# Mutations in an antibody Fv designed against a CRM domain-containing protein

The target was a CRM domain-containing protein from Sulfodiicoccus acidiphilus.

Target sequence: MSVGKRGLTEGSLNEISKRLKREGILKVRMRVAVEDRERFAVDASRRLGAKLLEVRGNTFIVVRDEASTGRGKGSS

Starting Fv, with VH and VL each numbered sequentially: VH: EVQLVESGGGLVQPDGSLRLSCAVSGYTLSGSYESNWIRQAPGKGLEWVASVVLRGIAYYNPSVKGRITISRDDSKNTFYLQMNSLRAEDTAVYYCARLSLRRDSSRFDVWGQGTLVTVSS VL: DIQLTQSPSSLSASVGDRVTITCRASQSLGPYSPVGLNWYQQKPGKAPKLLIYAASNLQSGVPSRFSGSGSGTDFTLTISSLQPEDFATYYCQQSYSVPLTFGQGTKVEIK

Modelled complex:
Amino acid sequence: MSVGKRGLTEGSLNEISKRLKREGILKVRMRVAVEDRERFAVDASRRLGAKLLEVRGNTFIVVRDEASTGRGKGSS
Amino acid sequence: EVQLVESGGGLVQPDGSLRLSCAVSGYTLSGSYESNWIRQAPGKGLEWVASVVLRGIAYYNPSVKGRITISRDDSKNTFYLQMNSLRAEDTAVYYCARLSLRRDSSRFDVWGQGTLVTVSS
Amino acid sequence: DIQLTQSPSSLSASVGDRVTITCRASQSLGPYSPVGLNWYQQKPGKAPKLLIYAASNLQSGVPSRFSGSGSGTDFTLTISSLQPEDFATYYCQQSYSVPLTFGQGTKVEIK
């Protein structure tokens, strides 16, 4: 899935969280400037409460952490 | 019991180098927590210095960019702060801290006791 | 970058007083979701201790006289009845985006 220039919205966070809960691991495409990609991925993983596994090119991979998602997944 | 213990602080000359260590027990660095250094100059507030998120991905406060490197060794359950070209303004207590990840509520839930770095003038 | 400005920088209070500390962010920390705005207490010579996370949630083991509120750019920490052990410096901190930042601190002193 893709996340664009407007950053992480509540709607996109909810969608990513739903897919991550279902699939356990998710690859996300970033439509942001090259120099902002690592920052965007780190900010995203922290806001999702998910483990950042990889940042490569314009994509990043997050993994559902059973302990992390169990503690905070439903509280937003 | 989760503990973070800093070591490696001390007196160092300007333009010198120092390596701080944070030994972690009660959880593994390869898990869902991020490893951070936070410093506090004498009589001043708290300043985030660096995070290591993943092997090869680290993030720095612009104020220390280019002089400071955070790293981790998962086999030793320890992370580090390598400080080079030290200046008087780097004099501070350096805390290691764990960032607990939660949806829009990530926070520093466990801190070490701190280690003092003094850069003599 | 997101700057956090606390008010006041210091205050003097007596045991039993109600104390309110504010934290203002230079950018909204998100109008729709729990916000990564946290509060810490620090006593001299000691590491900071987490009190409040996500603006209003009390950390385990923290007395109920501490509470937090706010959204967007304006946040408050309240101590409903100040105790002798509450004389300390308090910091707000945001985890919304890198670089992670702290407020400048509010020192609460005995009157």

All structures and binding changes described here were predicted computationally, and none was observed experimentally.

## Design 1: VH L54F / VL V98D

VH L54, in CDR-H2, packed against the target's strand residues L52 and L53. VL V98, in CDR-L3, rested on target R39 and hydrogen-bonded through its backbone to target D43.

The double mutant ranked worse than the starting Fv, which remained the baseline. It could not be placed reliably on the target. Phenylalanine may have crowded the strand, or aspartate may have been repelled by D43, but the two effects were not separated.

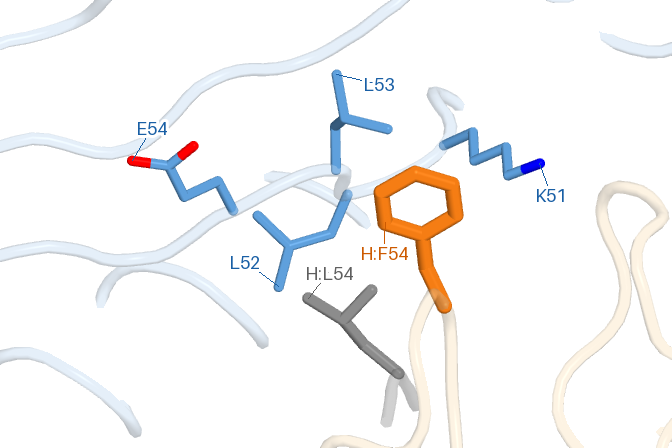
VH L54F near target K51, L52, L53 and E54, with the variant laid onto the earlier pose (old side chain gray, new orange, target residues blue). Throughout, dashed lines are the polar contacts of just the one model drawn; the text counts only contacts that most of the models share.

## Design 2: VH S30Q

VH S30, in CDR-H1, formed a backbone hydrogen bond to target K51.

Glutamine left the score essentially unchanged and was not kept. It only grazed K51. Elsewhere, VH R103 lost its salt bridge to target E10, while VH D104 no longer lay near that like charge, so the two changes may have offset each other.

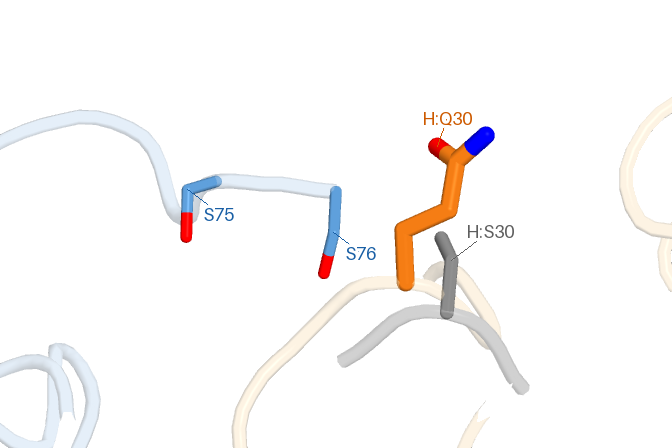
VH S30Q with target S75 and S76.

## Design 3: VH R102D

VH R102, in CDR-H3, made only marginal contact with target R46, R47, G49 and S68.

The charge reversal was predicted to boost binding and became the baseline. The Fv settled into a different pose, in which VH D104 formed a salt bridge with target K21, VH S106 packed on target R46 and VL P31 met target E10. VH R103 gave up its contacts with target E10, L13 and N14. The new aspartate lay near target D65, a like charge, so the benefit probably came from removing an arginine beside the target's arginines, or from the repositioning that followed.

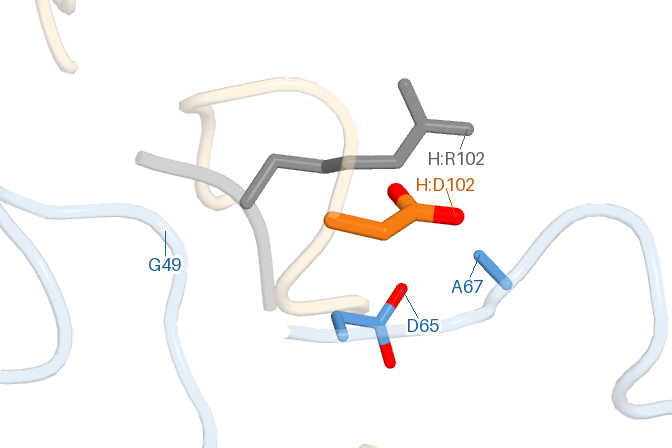
VH R102D near target G49, D65 and A67, with the old binder laid onto the new pose.

## Design 4: VH G31P / Y59K

VH G31, in CDR-H1, brushed target K51. VH Y59, in CDR-H2, lay against the target's helical residues E38, R39 and V42 and hydrogen-bonded to the backbone of E38 and R39.

This design was far inferior by the score and was discarded. No dependable pose emerged. Lysine would remove a broad aromatic surface and bring positive charge near R39, a plausible cause, although proline changed the CDR-H1 backbone at the same time.

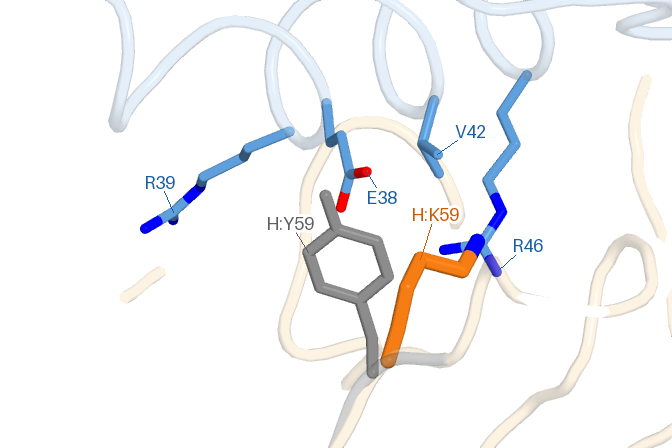
VH Y59K near target E38, R39, V42 and R46, with the variant laid onto the earlier pose.

## Design 5: VH I57L / VL S95Q

VH I57, in CDR-H2, packed on V55 of the target strand. VL S95, in CDR-L3, just reached target R46.

The pair underperformed the baseline in silico and was dropped. Leucine contacted target E38 in place of V55, while glutamine gained nothing at R46. In a shifted pose, VH Y59 lost its hydrogen bonds to the target backbone and its packing on target V42. Renewed contacts from VH R103 to target L13, N14 and L48 apparently did not compensate.

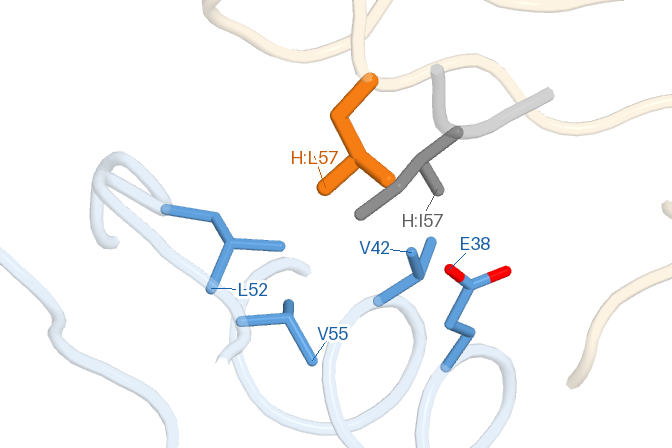
VH I57L with target E38, V42, L52 and V55.

## Design 6: VH G26H / VL S95Q

VH G26, in CDR-H1, had no consistent contact with the target, and VL S95 sat at the fringe of target R46.

The design ranked far worse, leaving the baseline in place. Its pose was too uncertain to interpret. Glycine can adopt backbone angles that are costly for histidine, so CDR-H1 may have been strained. However, both designs containing VL S95Q fell behind, and neither mutation could be blamed alone.

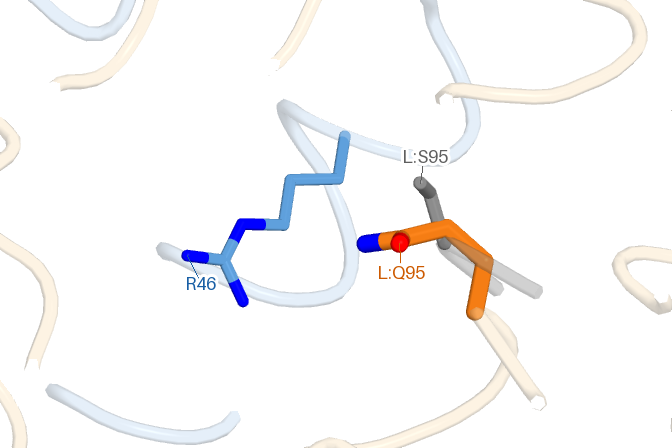
VL S95Q with target R46.

## Design 7: VL V98S

In this baseline, VL V98 made backbone hydrogen bonds to target R39 and D43.

Serine scored on a par with valine and was not adopted. It kept those bonds, packed on R39 and added hydrogen bonds to target D43 and R46. The pose also moved: VH I57 gained packing on target L52 and E54, but VH V53 lost target V42 and VH L54 lost target L52. The polar gains may have been cancelled by this rearranged packing.

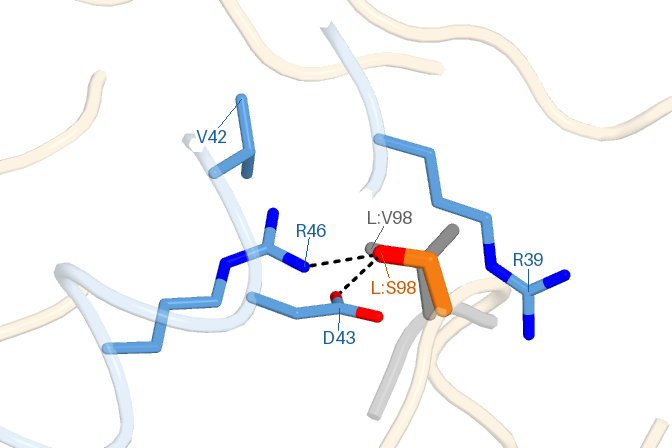
VL V98S with target R39, V42, D43 and R46.

## Design 8: VH S106P

VH S106, in CDR-H3, packed on target R46 and hydrogen-bonded to its backbone.

Proline was predicted to diminish binding sharply and was rejected. The complex had no well-defined pose. Proline lacks both a hydroxyl and a backbone NH and restricts loop geometry, so it probably could not maintain the bond to R46.

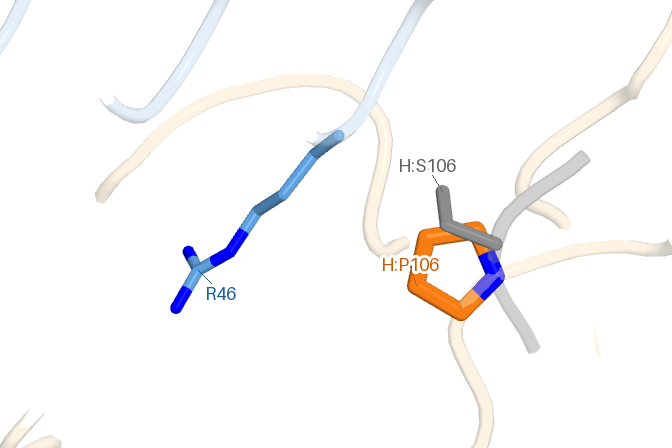
VH S106P with target R46.

## Design 9: VH A58K

VH A58 lay in CDR-H2, between VH I57 and Y59, without any lasting target contact.

The lysine variant was superior by the score and became the baseline, now carrying VH A58K/R102D. Lysine made no lasting contact either. VH L54 lost its packing on target L52, and VL S97 lost a hydrogen bond to target D43. The contacts did not explain the improvement.

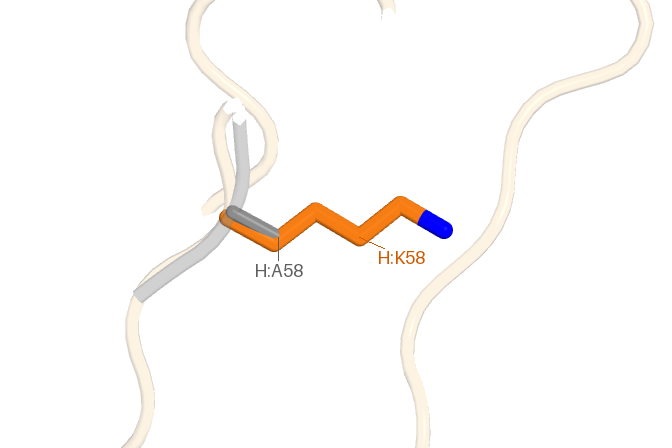
VH A58K, with no target residue close enough to be drawn.

## Design 10: VL V98S

This mutation was tested again with VH A58K present, where VL V98 made a backbone hydrogen bond to target D43.

Here serine ranked worse, and valine was retained. Serine formed the same contacts with target R39, D43 and R46 as before, and the pose again shifted. VH V53 left target V42, VH I57 moved from target E38 to L52, and VH Y59 lost its bond to the target R39 backbone. In both backgrounds, the added hydrogen bonds seemed to come at the expense of CDR-H2's hold on the helix.

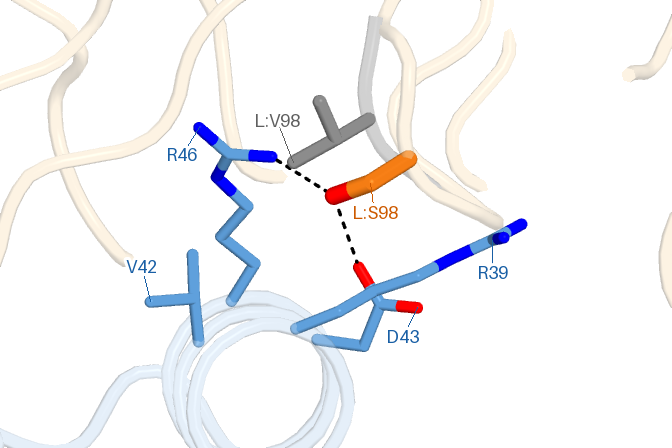
VL V98S in the VH A58K/R102D background, with target R39, V42, D43 and R46.

## Design 11: VH L101I

VH L101, in CDR-H3, packed on target R46 and the loop residues G49 and A50 that follow it.

Isoleucine underperformed heavily in silico and was not carried forward. It retained only the G49 contact. The pose changed, bringing VL Y32 onto target L13 and N14 but breaking the salt bridge between VH D104 and target K21. Although equal to leucine in size, isoleucine branches closer to the backbone and probably fitted this surface less well.

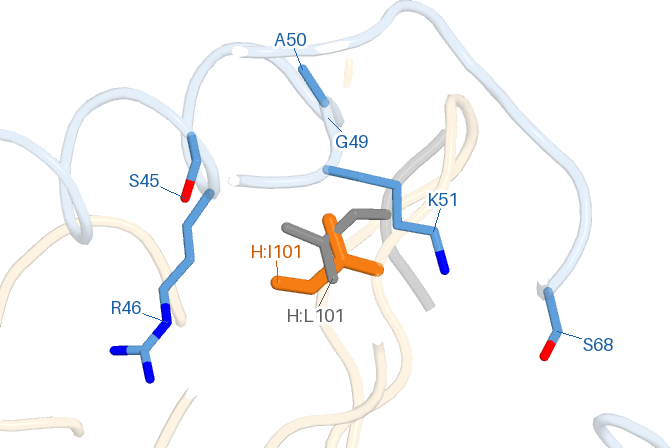
VH L101I with target S45, R46, G49, A50, K51 and S68.

## Design 12: VH G31P / S105A

VH G31 lightly touched target K51, while VH S105, in CDR-H3, skimmed target R46, L48 and G49.

Together the mutations were predicted to diminish binding, so the baseline stood. Proline packed on target L53, and alanine kept only faint contact with L48 and G49. VH S32 lost its hydrogen bond to target D65, which now lay against VH D102. Trading a hydrogen bond for a like-charge approach may have outweighed the new packing.

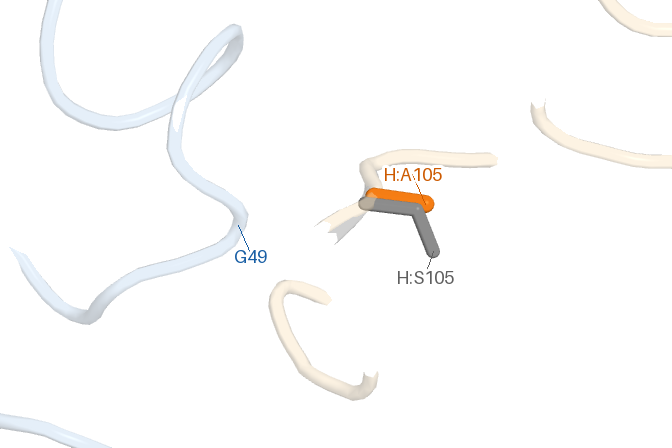
VH S105A with target G49.

## Design 13: VH R103Y / S105K

VH R103 by now packed on target T69, and VH S105 lay loosely beside target R46, L48 and G49.

This CDR-H3 variant was markedly inferior by the score and was set aside. No reliable pose was obtained. Lysine may have been too long, or too positive, for a site near R46, although the aromatic replacement at VH 103 could also have disturbed the loop.

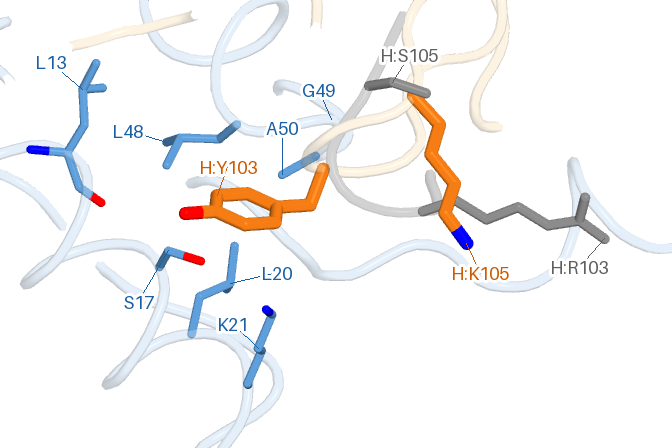
VH R103Y/S105K near target L13, S17, L20, K21, L48, G49 and A50, with the variant laid onto the earlier pose.

## Design 14: VH S105A

Here the hydroxyl of VH S105, a residue on the periphery of target R46, L48 and G49, was removed on its own.

The single mutant ranked far worse, and serine stayed. Alanine no longer reached R46, VL P34 lost its packing on target R47, and VH L54 regained target L52. These modest changes did not account for so large a drop. Since every design replacing this serine fell behind, it may have supported the shape of CDR-H3.

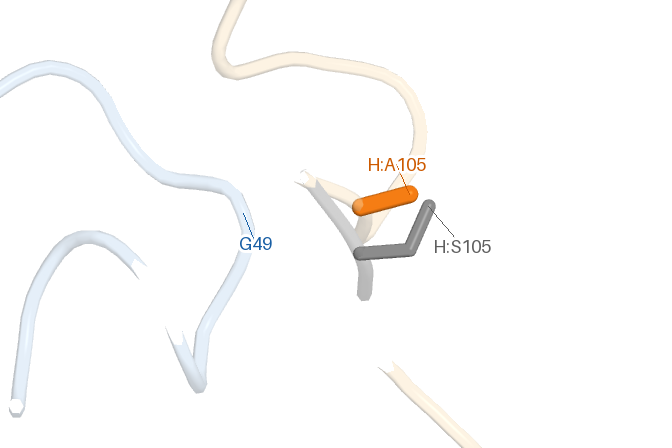
VH S105A as a single mutation, with target G49.

## Design 15: VH Y59F / VL V98T

VH Y59 packed on target E38, R39 and V42 and hydrogen-bonded to the R39 backbone. VL V98 bonded through its backbone to target D43.

The combination outperformed the baseline in silico and replaced it. Phenylalanine gave up the hydrogen bond but preserved the packing. Threonine packed on R39, made backbone bonds to R39 and D43, and added hydrogen bonds to D43 and target R46. VH L54 regained target L52 and VL Y96 bonded to target E10, while VH S32 lost its bond to target D65.

Threonine may have supplied serine's polar contacts while keeping valine's branched shape. Neither mutation was tested alone, however, so the gain belonged to the pair.

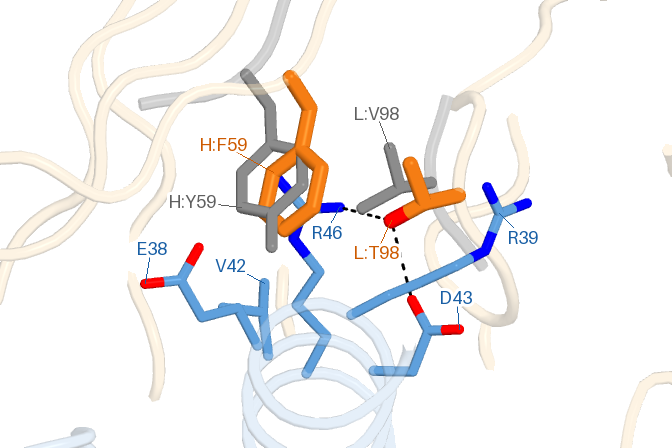
VH Y59F/VL V98T with target E38, R39, V42, D43 and R46.

## Design 16: VL Y32F

VL Y32, in CDR-L1, made glancing contact with the target's helical residues E10 and N14.

Predicted binding was about the same with phenylalanine, and the baseline was kept. The ring packed on target E10 and L13, but VL Y96 lost its hydrogen bond to E10. The exchange appeared roughly even.

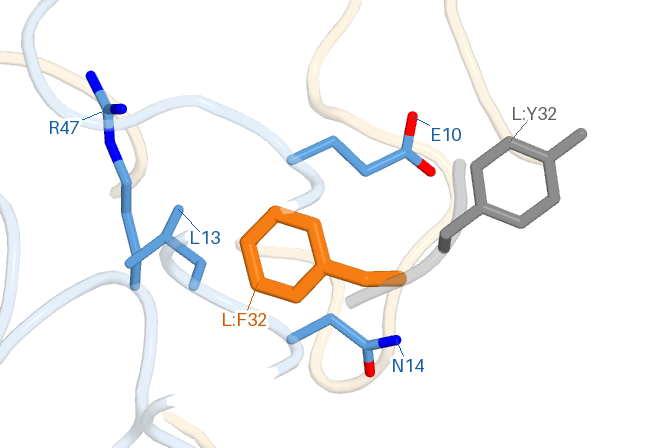
VL Y32F with target E10, L13, N14 and R47.

## Design 17: VH G31P

VH G31 had no persistent target contact in this baseline.

Proline alone ranked level with glycine and was not retained. It grazed target L52, while VH L101 lost packing on target S45 and A50. This tolerance suggested that the partner mutations drove the losses in designs 4 and 12, although those had different baselines.

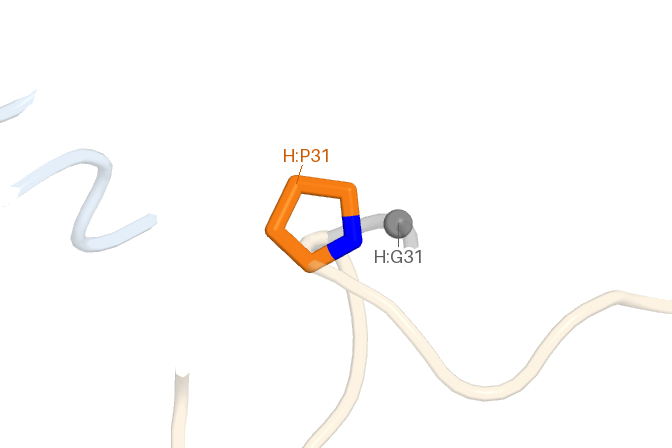
VH G31P, with no target residue close enough to be drawn.

## The resulting Fv

Design 15 was the best overall, carrying VH A58K/Y59F/R102D and VL V98T. It ranked far better than the starting Fv, and its interface was predicted with moderate confidence.

Final sequence: VH: EVQLVESGGGLVQPDGSLRLSCAVSGYTLSGSYESNWIRQAPGKGLEWVASVVLRGIKFYNPSVKGRITISRDDSKNTFYLQMNSLRAEDTAVYYCARLSLDRDSSRFDVWGQGTLVTVSS VL: DIQLTQSPSSLSASVGDRVTITCRASQSLGPYSPVGLNWYQQKPGKAPKLLIYAASNLQSGVPSRFSGSGSGTDFTLTISSLQPEDFATYYCQQSYSTPLTFGQGTKVEIK

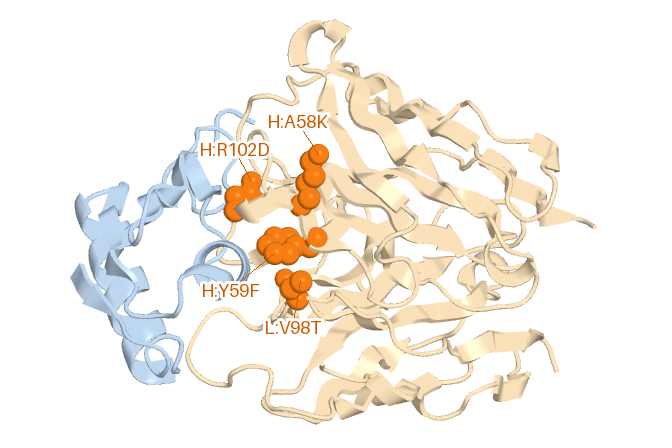
The final complex, with the target in pale blue, the binder in pale orange and side chains that differ from the start as orange spheres.

## What the predictions favored for this target

The modelled interface centred on target R46. VH E34 paired with its charge, VH S51, VH S106 and VL T98 hydrogen-bonded to it, and VH L99, VH L101 and VL L100 packed around it. In CDR-H3, the predictions favored leucine at VH 101, serine at VH 105 and 106, and aspartate over arginine at VH 102, with VH D104 reaching target K21.

Along the same target helix, an aromatic ring at VH 59 covered E38, R39 and V42, ranking best as phenylalanine together with threonine at VL 98. Aliphatic VH V53, L54 and I57 spanned target V42 and the L52–V55 strand, while VL P31 and Y96 met target E10 and Y96 also held target R47. Several of these positions were never varied, and lysine at VH 58 was favored without a structural explanation.

The predictions argued against isoleucine at VH 101, alanine at VH 105 and proline at VH 106. Lysine at VH 59 or 105, aspartate at VL 98 and glutamine at VL 95 were also disfavored, though only in double mutants. Extra hydrogen bonds brought no predicted advantage when CDR-H2 packing on the helix was lost with them.